A helical minibinder against a cAMP-binding domain

The surface covered by this binder runs along a helical face of the target and onto neighbouring strands and loops, mixing nonpolar side chains with charged ones. The target is a cAMP-binding domain from Actinomycetota, of the kind found in CRP and in the regulatory subunits of cAMP-dependent protein kinases.

Target sequence: MRLACPFVVVDGAAAPLDGRVRAALAASHLRGLPPGLTAALLEGARCVGVSAGDTMHRVGEDERHVELVVRGLVRVHASAPDGRTLTVRYCPLGALIGTLSLYAEPFVMPVTTQAVVDSELLAIRPGVVRGLADRDVRVARALLHELSERATAFAAEIGGSAFSTVRQRVGRHLLDLAAQCQQGPELVAPISQQELADAVGTVREVVVRTLRELRREGVLETGRHGVRILAPERLSAEAFRPPDGWNTGP

Starting binder, 91 residues: NRRRRRIRRFLEYFDIRFFQEFQAIEVARAIIKIARRQLENDRDNGGGGSGDDDDDFRFLDSFERHLDRIERLMRRLLRAIEEFEREIERD

A model of the two together, with the target as the first chain:
């Protein structure tokens, strides 16, 4: 008998989840694990749906978690004292959330996670992940690659800030502002085109052209209340893409 | 002025990000330590001698050197940002 994902319990959607879970695993740093080890890793895992705008894990919580993004987009953010939130990263399909929680003692959540769009996550049991990583170096390697990728991406982001395009800066700012102001399923950045130009360090005419390009591509639309983001996953992927040549190791 | 406030917000972002990513490096180093200990225990208990075990030790050593490189880069960038902050404050 072939059981595509026998250990995953979802709210009545076992068959469709199998294909989506497989796609998420293939997009993740778990993709290199043998099927038997993958099955062991996912022992007792549960699929969890999170509505757009909802907080998943709040700063200060102490419950350990490991979650694989199966569908959607998750924002990780920290709060400044003035109430603003600052995005640490966006977690798309295949991202692992919470790997830091596995080895911290005691664990206290240092940031808040929020679903930006309706999202589905595979909640993997932290004790199972930790136990397998401690016993099988292949699981430890997968976690190390995930942690390395985020550190490398951050180093590239710092260096790339001097080389990020206006389009990238506009996309980052719009997505962050829309997610910060989110009160429902819509992602609206309440900002004028002049305010956006000031925020990203350019002139209004450049912002107008940039928004026109993004509108033509179906990524966003403009209106009386600001900029509505139609394709947040595409906007996130492009806006946070490292410049070519960063990390080539001179 | 508005430029100064914008730059200050930008620098606050990097302080938070540096803190988070240094934590990620610390966790990765802990994972390497645990994995190396596990491989040593397997070898001492008579489970070793395969090429896979030697490859695993080489991977961990190579990965630790990679983390050292990333950490050095991050610390140089942090110092450059701190120097930039000092220059702005003198204005």

The binder's first helix reaches from target R84 and L86 on the strands, past target F154 and L147, to target D134 and R135. Its second helix returns alongside, following the target from R141 to I158. All structures and binding effects described here are computed from models, not measured. Each step makes one or two substitutions in the running best, which at first is the starting binder.

In step 1, R17->L is predicted to leave complex formation essentially unaffected. On the binder's first helix, R17 forms a salt bridge with target E157 and a hydrogen bond to the backbone of target V88. Leucine gives up both, but still lies against target V88 and F154 and adds L86. Nonpolar contact may make up for the lost polar bonds. R17 stays.

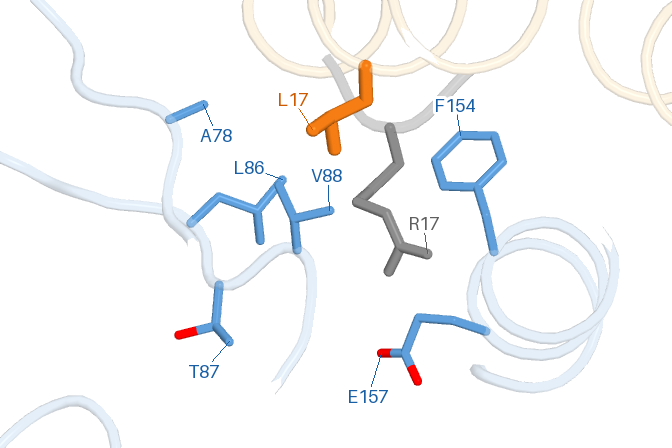
R17->L, with the old side chain in gray, the new one in orange, and target residues including L86, V88, F154 and E157 in blue. Only one of the repeated predictions is pictured each time, with dashes for its possible hydrogen bonds; the text counts only contacts that most of the models share.

Put simply, Y13->D is expected to make the binder stick to the target more tightly. The first-helix tyrosine hydrogen-bonds to target E157, whereas aspartate forms a salt bridge with target R84 and rests against L86. A carboxylate complements this arginine, and the new charge pair is a plausible source of the gain. Binder R17 also picks up a hydrogen bond to the backbone of target T87. D13 is carried forward.

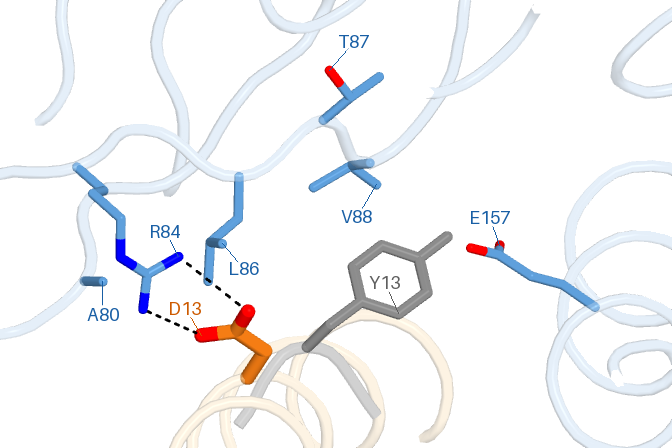
Y13->D with target R84, L86, T87 and E157.

Taken as a pair, E21->F and L73->R appear in the models to favor binding strongly. Binder position 21, in the first helix, trades a salt bridge with target R150 for packing against A151 and A155, whose small side chains plausibly leave room for a ring. In the second helix, binder R73 keeps the leucine's contact with target W246 but not with A155. The credit cannot be divided between the substitutions, and both join the running best.

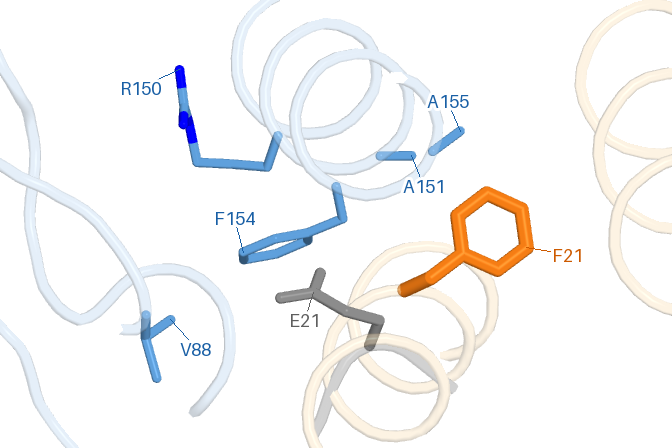
E21->F with target R150, A151, F154 and A155.

The A80->I substitution leaves predicted affinity for the target about where it was. This position lies late in the binder's second helix, and neither side chain makes lasting contact with the target, so the added bulk has no evident partner. The alanine is retained.

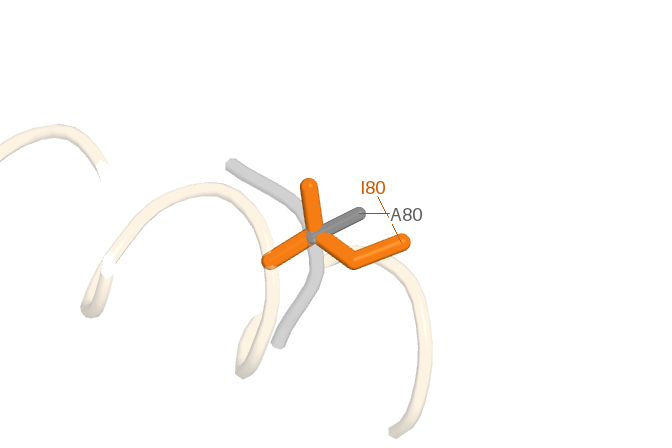
A80->I in the binder, with no target residue near enough to be drawn.

Carrying I31->R and D55->Q, the binder is impaired in predicted binding relative to the running best. Binder I31 sits in a nonpolar patch formed by target Y103, A140, L143 and L144. Arginine gains hydrogen bonds to target Y103 and the A133 backbone, plus a salt bridge with D134, but these may not repay the cost of drawing its charge out of water. Binder position 55 loses a marginal contact with target R141, which could also matter. Neither substitution is kept.

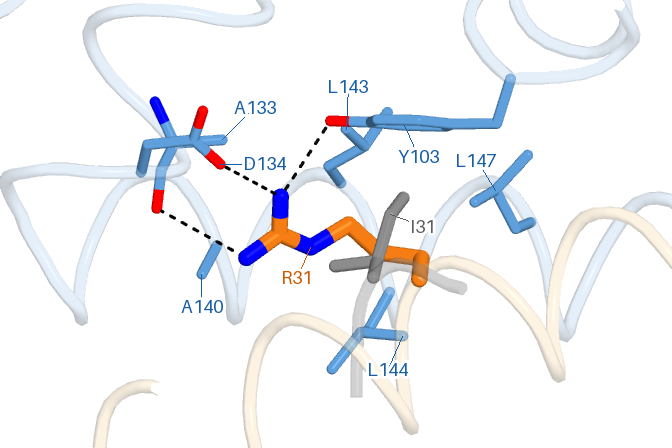
I31->R with target Y103, A133, D134, A140, L143 and L144.

In step 6, R73->M with M74->L is predicted to disfavor complex formation sharply. Both original second-helix residues touch target W246, and binder M74 also meets target A155 and I158. Afterwards, binder M73 has no stable partner and L74 reaches only target A155. Letting go of the tryptophan and isoleucine probably explains the loss, though the share of each substitution is unknown. R73 and M74 remain.

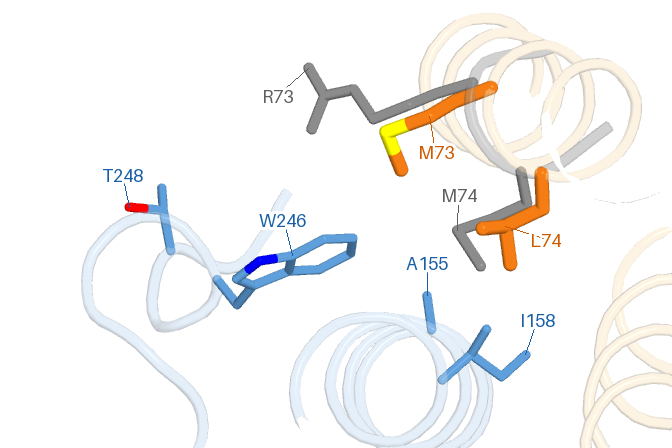
R73->M and M74->L with target A155, I158, W246 and T248.

Put simply, I16->E and L77->Q make the modelled binder stick less tightly. Glutamate at binder position 16 keeps the contact with target L86 and adds A78, while binder position 77 only grazes target I158 in either form. The contacts show no obvious loss, but both substitutions put polar groups beside nonpolar surface, which may be the cost. The pair is dropped.

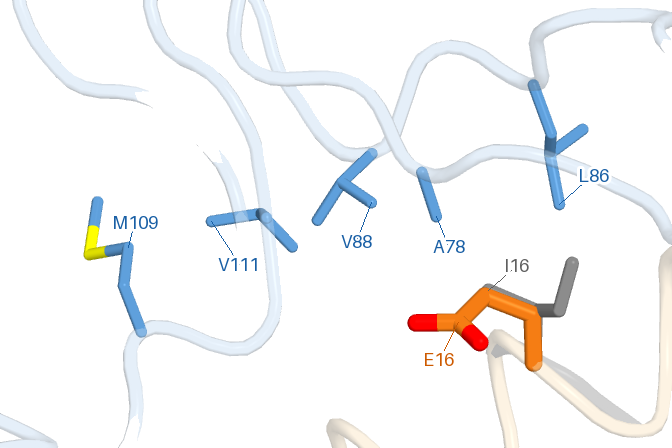
I16->E with target A78, L86, V88, M109 and V111.

Taken on its own, A24->L appears to disfavor binding in the models. The binder's alanine, midway along the first helix, fits against target L100 and A151. Leucine reaches target R150, A151 and F154, but farther along the helix binder V27, A30 and I31 lose contact with target L147, Y103 and L143, respectively. This suggests that the larger side chain props the helix away from the surface. A24 stays.

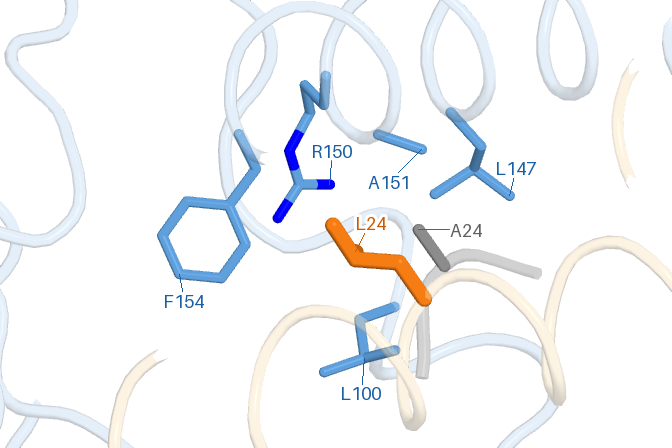
A24->L with target L100, L147, R150, A151 and F154.

The L60->F substitution spares computed affinity without raising it. Binder L60, on the second helix, only brushes target L144, whereas phenylalanine lies against target V137, R141 and L144. The contacts do not explain why this wider reach brings no benefit, and the leucine is retained.

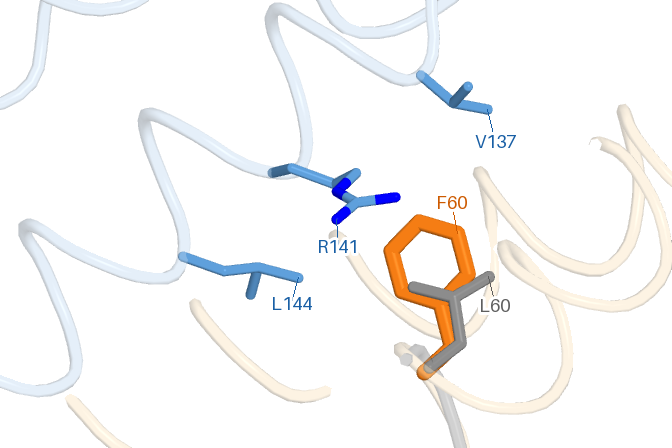
L60->F with target V137, R141 and L144.

Carrying Q38->D and L39->I, the binder is about level with the running best in predicted binding. At the end of the first helix, binder Q38 skims target D134 and R135, and aspartate settles against R135, although without a salt bridge. Neither side chain at binder position 39 engages the target. The pair is not adopted.

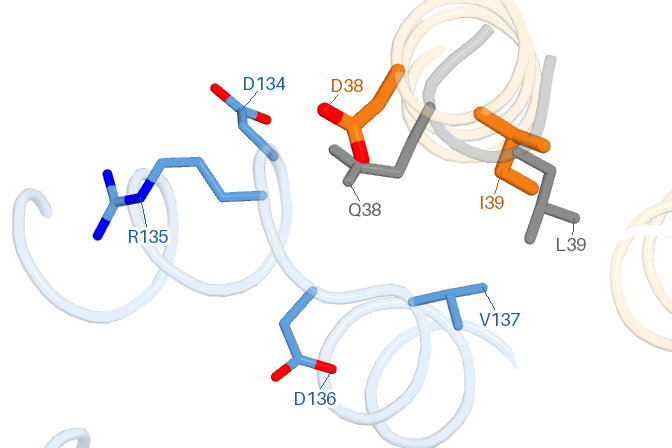
Q38->D and L39->I with target D134, R135, D136 and V137.

In step 11, Q23->L is expected to have little effect on complex formation. Both side chains at this first-helix position rest on target L100. Glutamine's methylene groups may already supply what nonpolar contact the site offers, and Q23 stays.

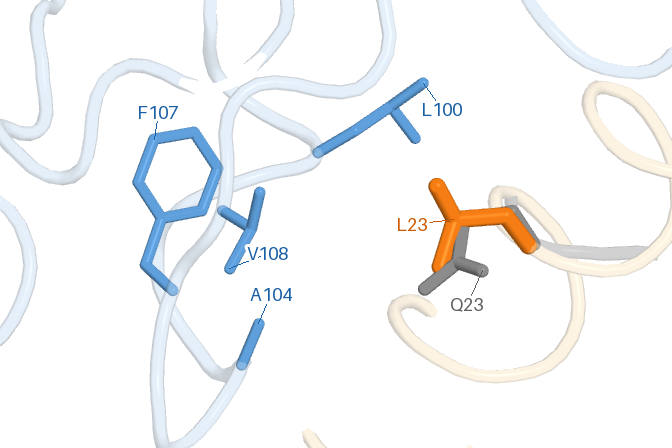
Q23->L with target L100, A104, F107 and V108.

Put simply, E12->D together with Q38->D is predicted to make the binder stick more tightly. Binder E12 hardly reaches target R84, and the shorter aspartate lies against P81 in a target loop. Binder D38 again meets target R135. Because Q38->D gave no gain alongside L39->I, position 12 may be the larger contributor, but neither aspartate is tested alone. Both are carried forward.

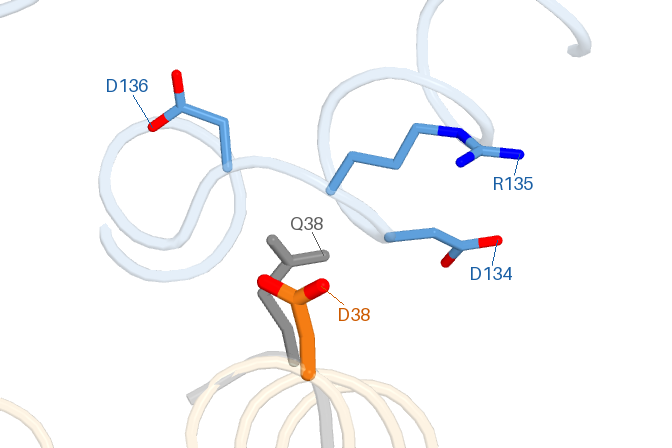
Q38->D with target D134, R135 and D136.

Taken together, F18->I and I31->L appear to disfavor modelled binding. Binder F18 lies against target I158, which the smaller isoleucine scarcely reaches. Leucine at binder position 31 keeps the same partners, target Y103, A140, L143 and L144, although it branches differently. Elsewhere, binder I16 and R17 slip off target L86. Either the lost ring or a subtly poorer fit at 31 could be responsible, and both substitutions are discarded.

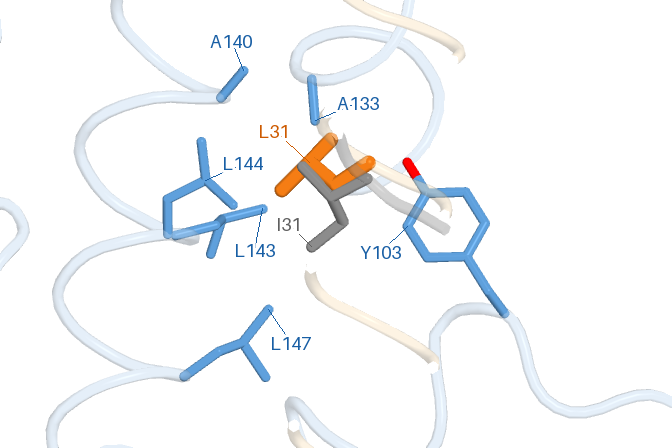
I31->L with target Y103, A140, L143, L144 and L147.

The L39->V and L60->I substitutions leave predicted affinity much the same. Binder V39 gains a contact with target V137, while position 60 loses its faint touch on target L144. Other contacts shift both ways: binder A24 gains target F154, for example, and binder D38 loses target R135. These changes may cancel, and the running best stands.

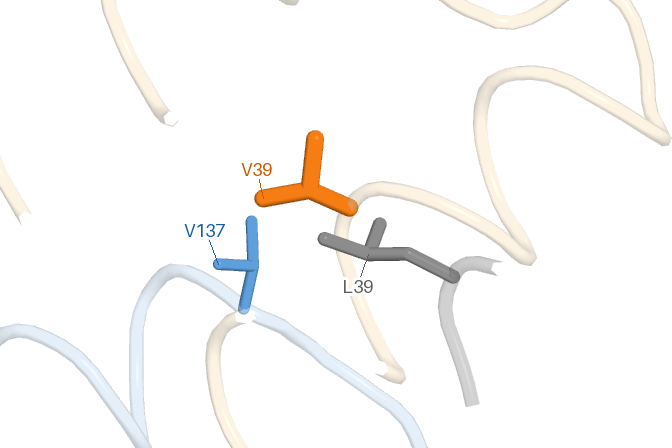
L39->V with target V137.

Carrying Q23->Y and M74->F, the binder is expected to bind less well than the running best. At binder position 23, tyrosine stays on target L100 but moves the hydrogen bond from the backbone of target F107 to that of L100. At binder position 74, phenylalanine keeps target A155 and I158 but loses W246. That loss echoes step 6, though the tyrosine and shifts elsewhere, including binder F21 leaving target F154, may also contribute. Neither substitution is kept.

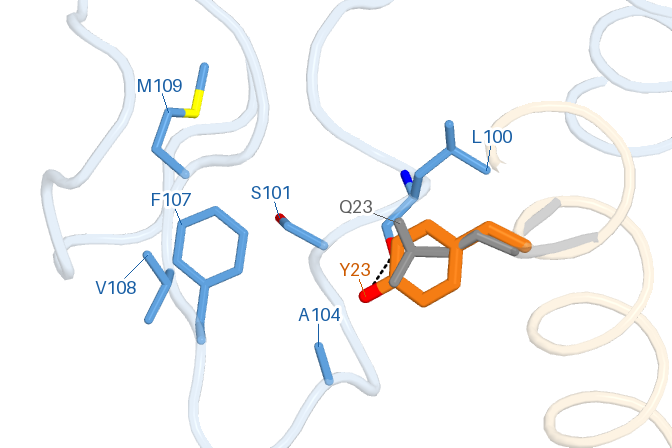
Q23->Y with target L100, S101, F107 and M109.

In step 16, I25->V with I31->M is predicted to disfavor complex formation. Binder position 25 only grazes target A151 with either side chain. Methionine at binder position 31 keeps all of the isoleucine's partners and adds target L147, so the contacts do not account for the decline. One possibility is that a flexible methionine costs more to hold in place. The binder keeps both isoleucines.

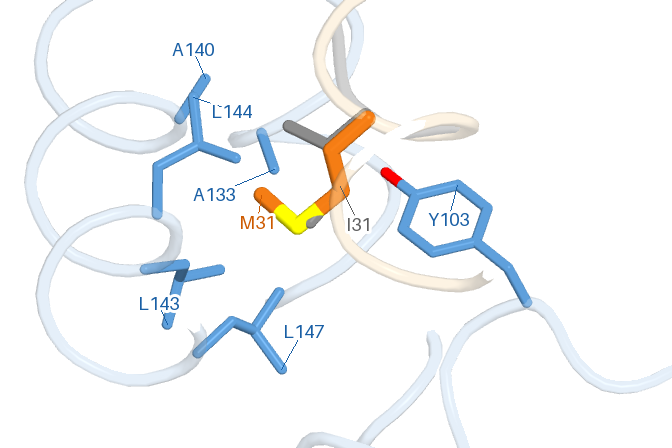
I31->M with target Y103, A140, L143, L144 and L147.

Put simply, I16->R and A28->S are predicted to make the binder stick far less tightly. Arginine at binder position 16 hydrogen-bonds to the backbone of target S79 and still touches A80 and L86, but loses M109, while binder D12 leaves target P81. Binder A28 rests on target L147, whereas serine makes only glancing contact with target L144 and L147. Both substitutions bring polar groups to nonpolar surface, a likely cause of the loss, and both are rejected.

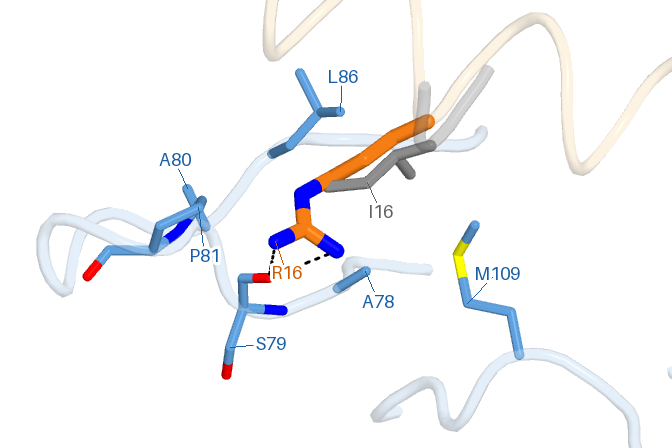
I16->R with target S79, A80, P81, L86 and M109.

The best design overall is the one from step 12, carrying E12->D, Y13->D, E21->F, Q38->D and L73->R. It is predicted to bind far better than the starting binder, and its interface is modelled with confidence.

Final binder: NRRRRRIRRFLDDFDIRFFQFFQAIEVARAIIKIARRDLENDRDNGGGGSGDDDDDFRFLDSFERHLDRIERRMRRLLRAIEEFEREIERD

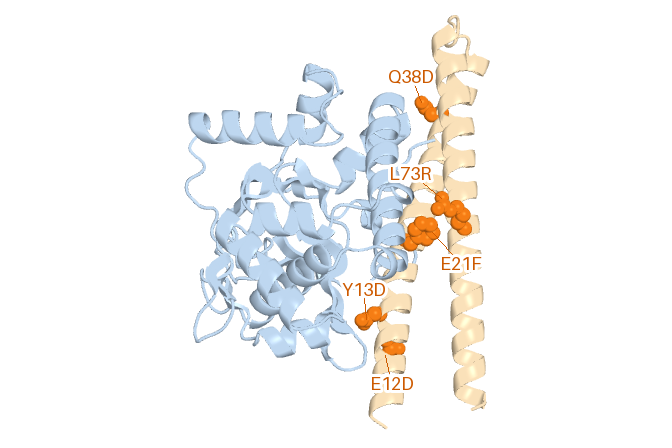
The final complex, with the target in pale blue, the binder in pale orange, and side chains that differ from the start as orange spheres.

Against this target, the predictions favor a closely fitted, nonpolar face on the binder's first helix. Binder I16 covers target A80, L86 and M109, binder F18 meets target I158, and binder F21 lies over target A151, F154 and A155. Small residues at binder positions 24 and 28 appear to let the helix sit close, with I31 in the patch around target Y103 and L144. On the second helix, the favored pair is R73 and M74, with the methionine spanning target A155, I158 and W246 in the final model. Apart from A24, these preferences rest on paired substitutions, so they are less certain residue by residue.

Toward the ends of the interface, the predictions favor short acidic side chains, most clearly binder D13 opposite target R84, and also binder D12 and D38 together, beside target P81 and R135. They weigh against charge at binder positions 16 and 31, bulk at 24, and replacements at 74 that give up target W246. Even nonpolar replacements for I31 occur only in designs predicted to bind less well. The nonpolar substitutions tried at the binder's peripheral positions 39, 60 and 80 bring no predicted gain.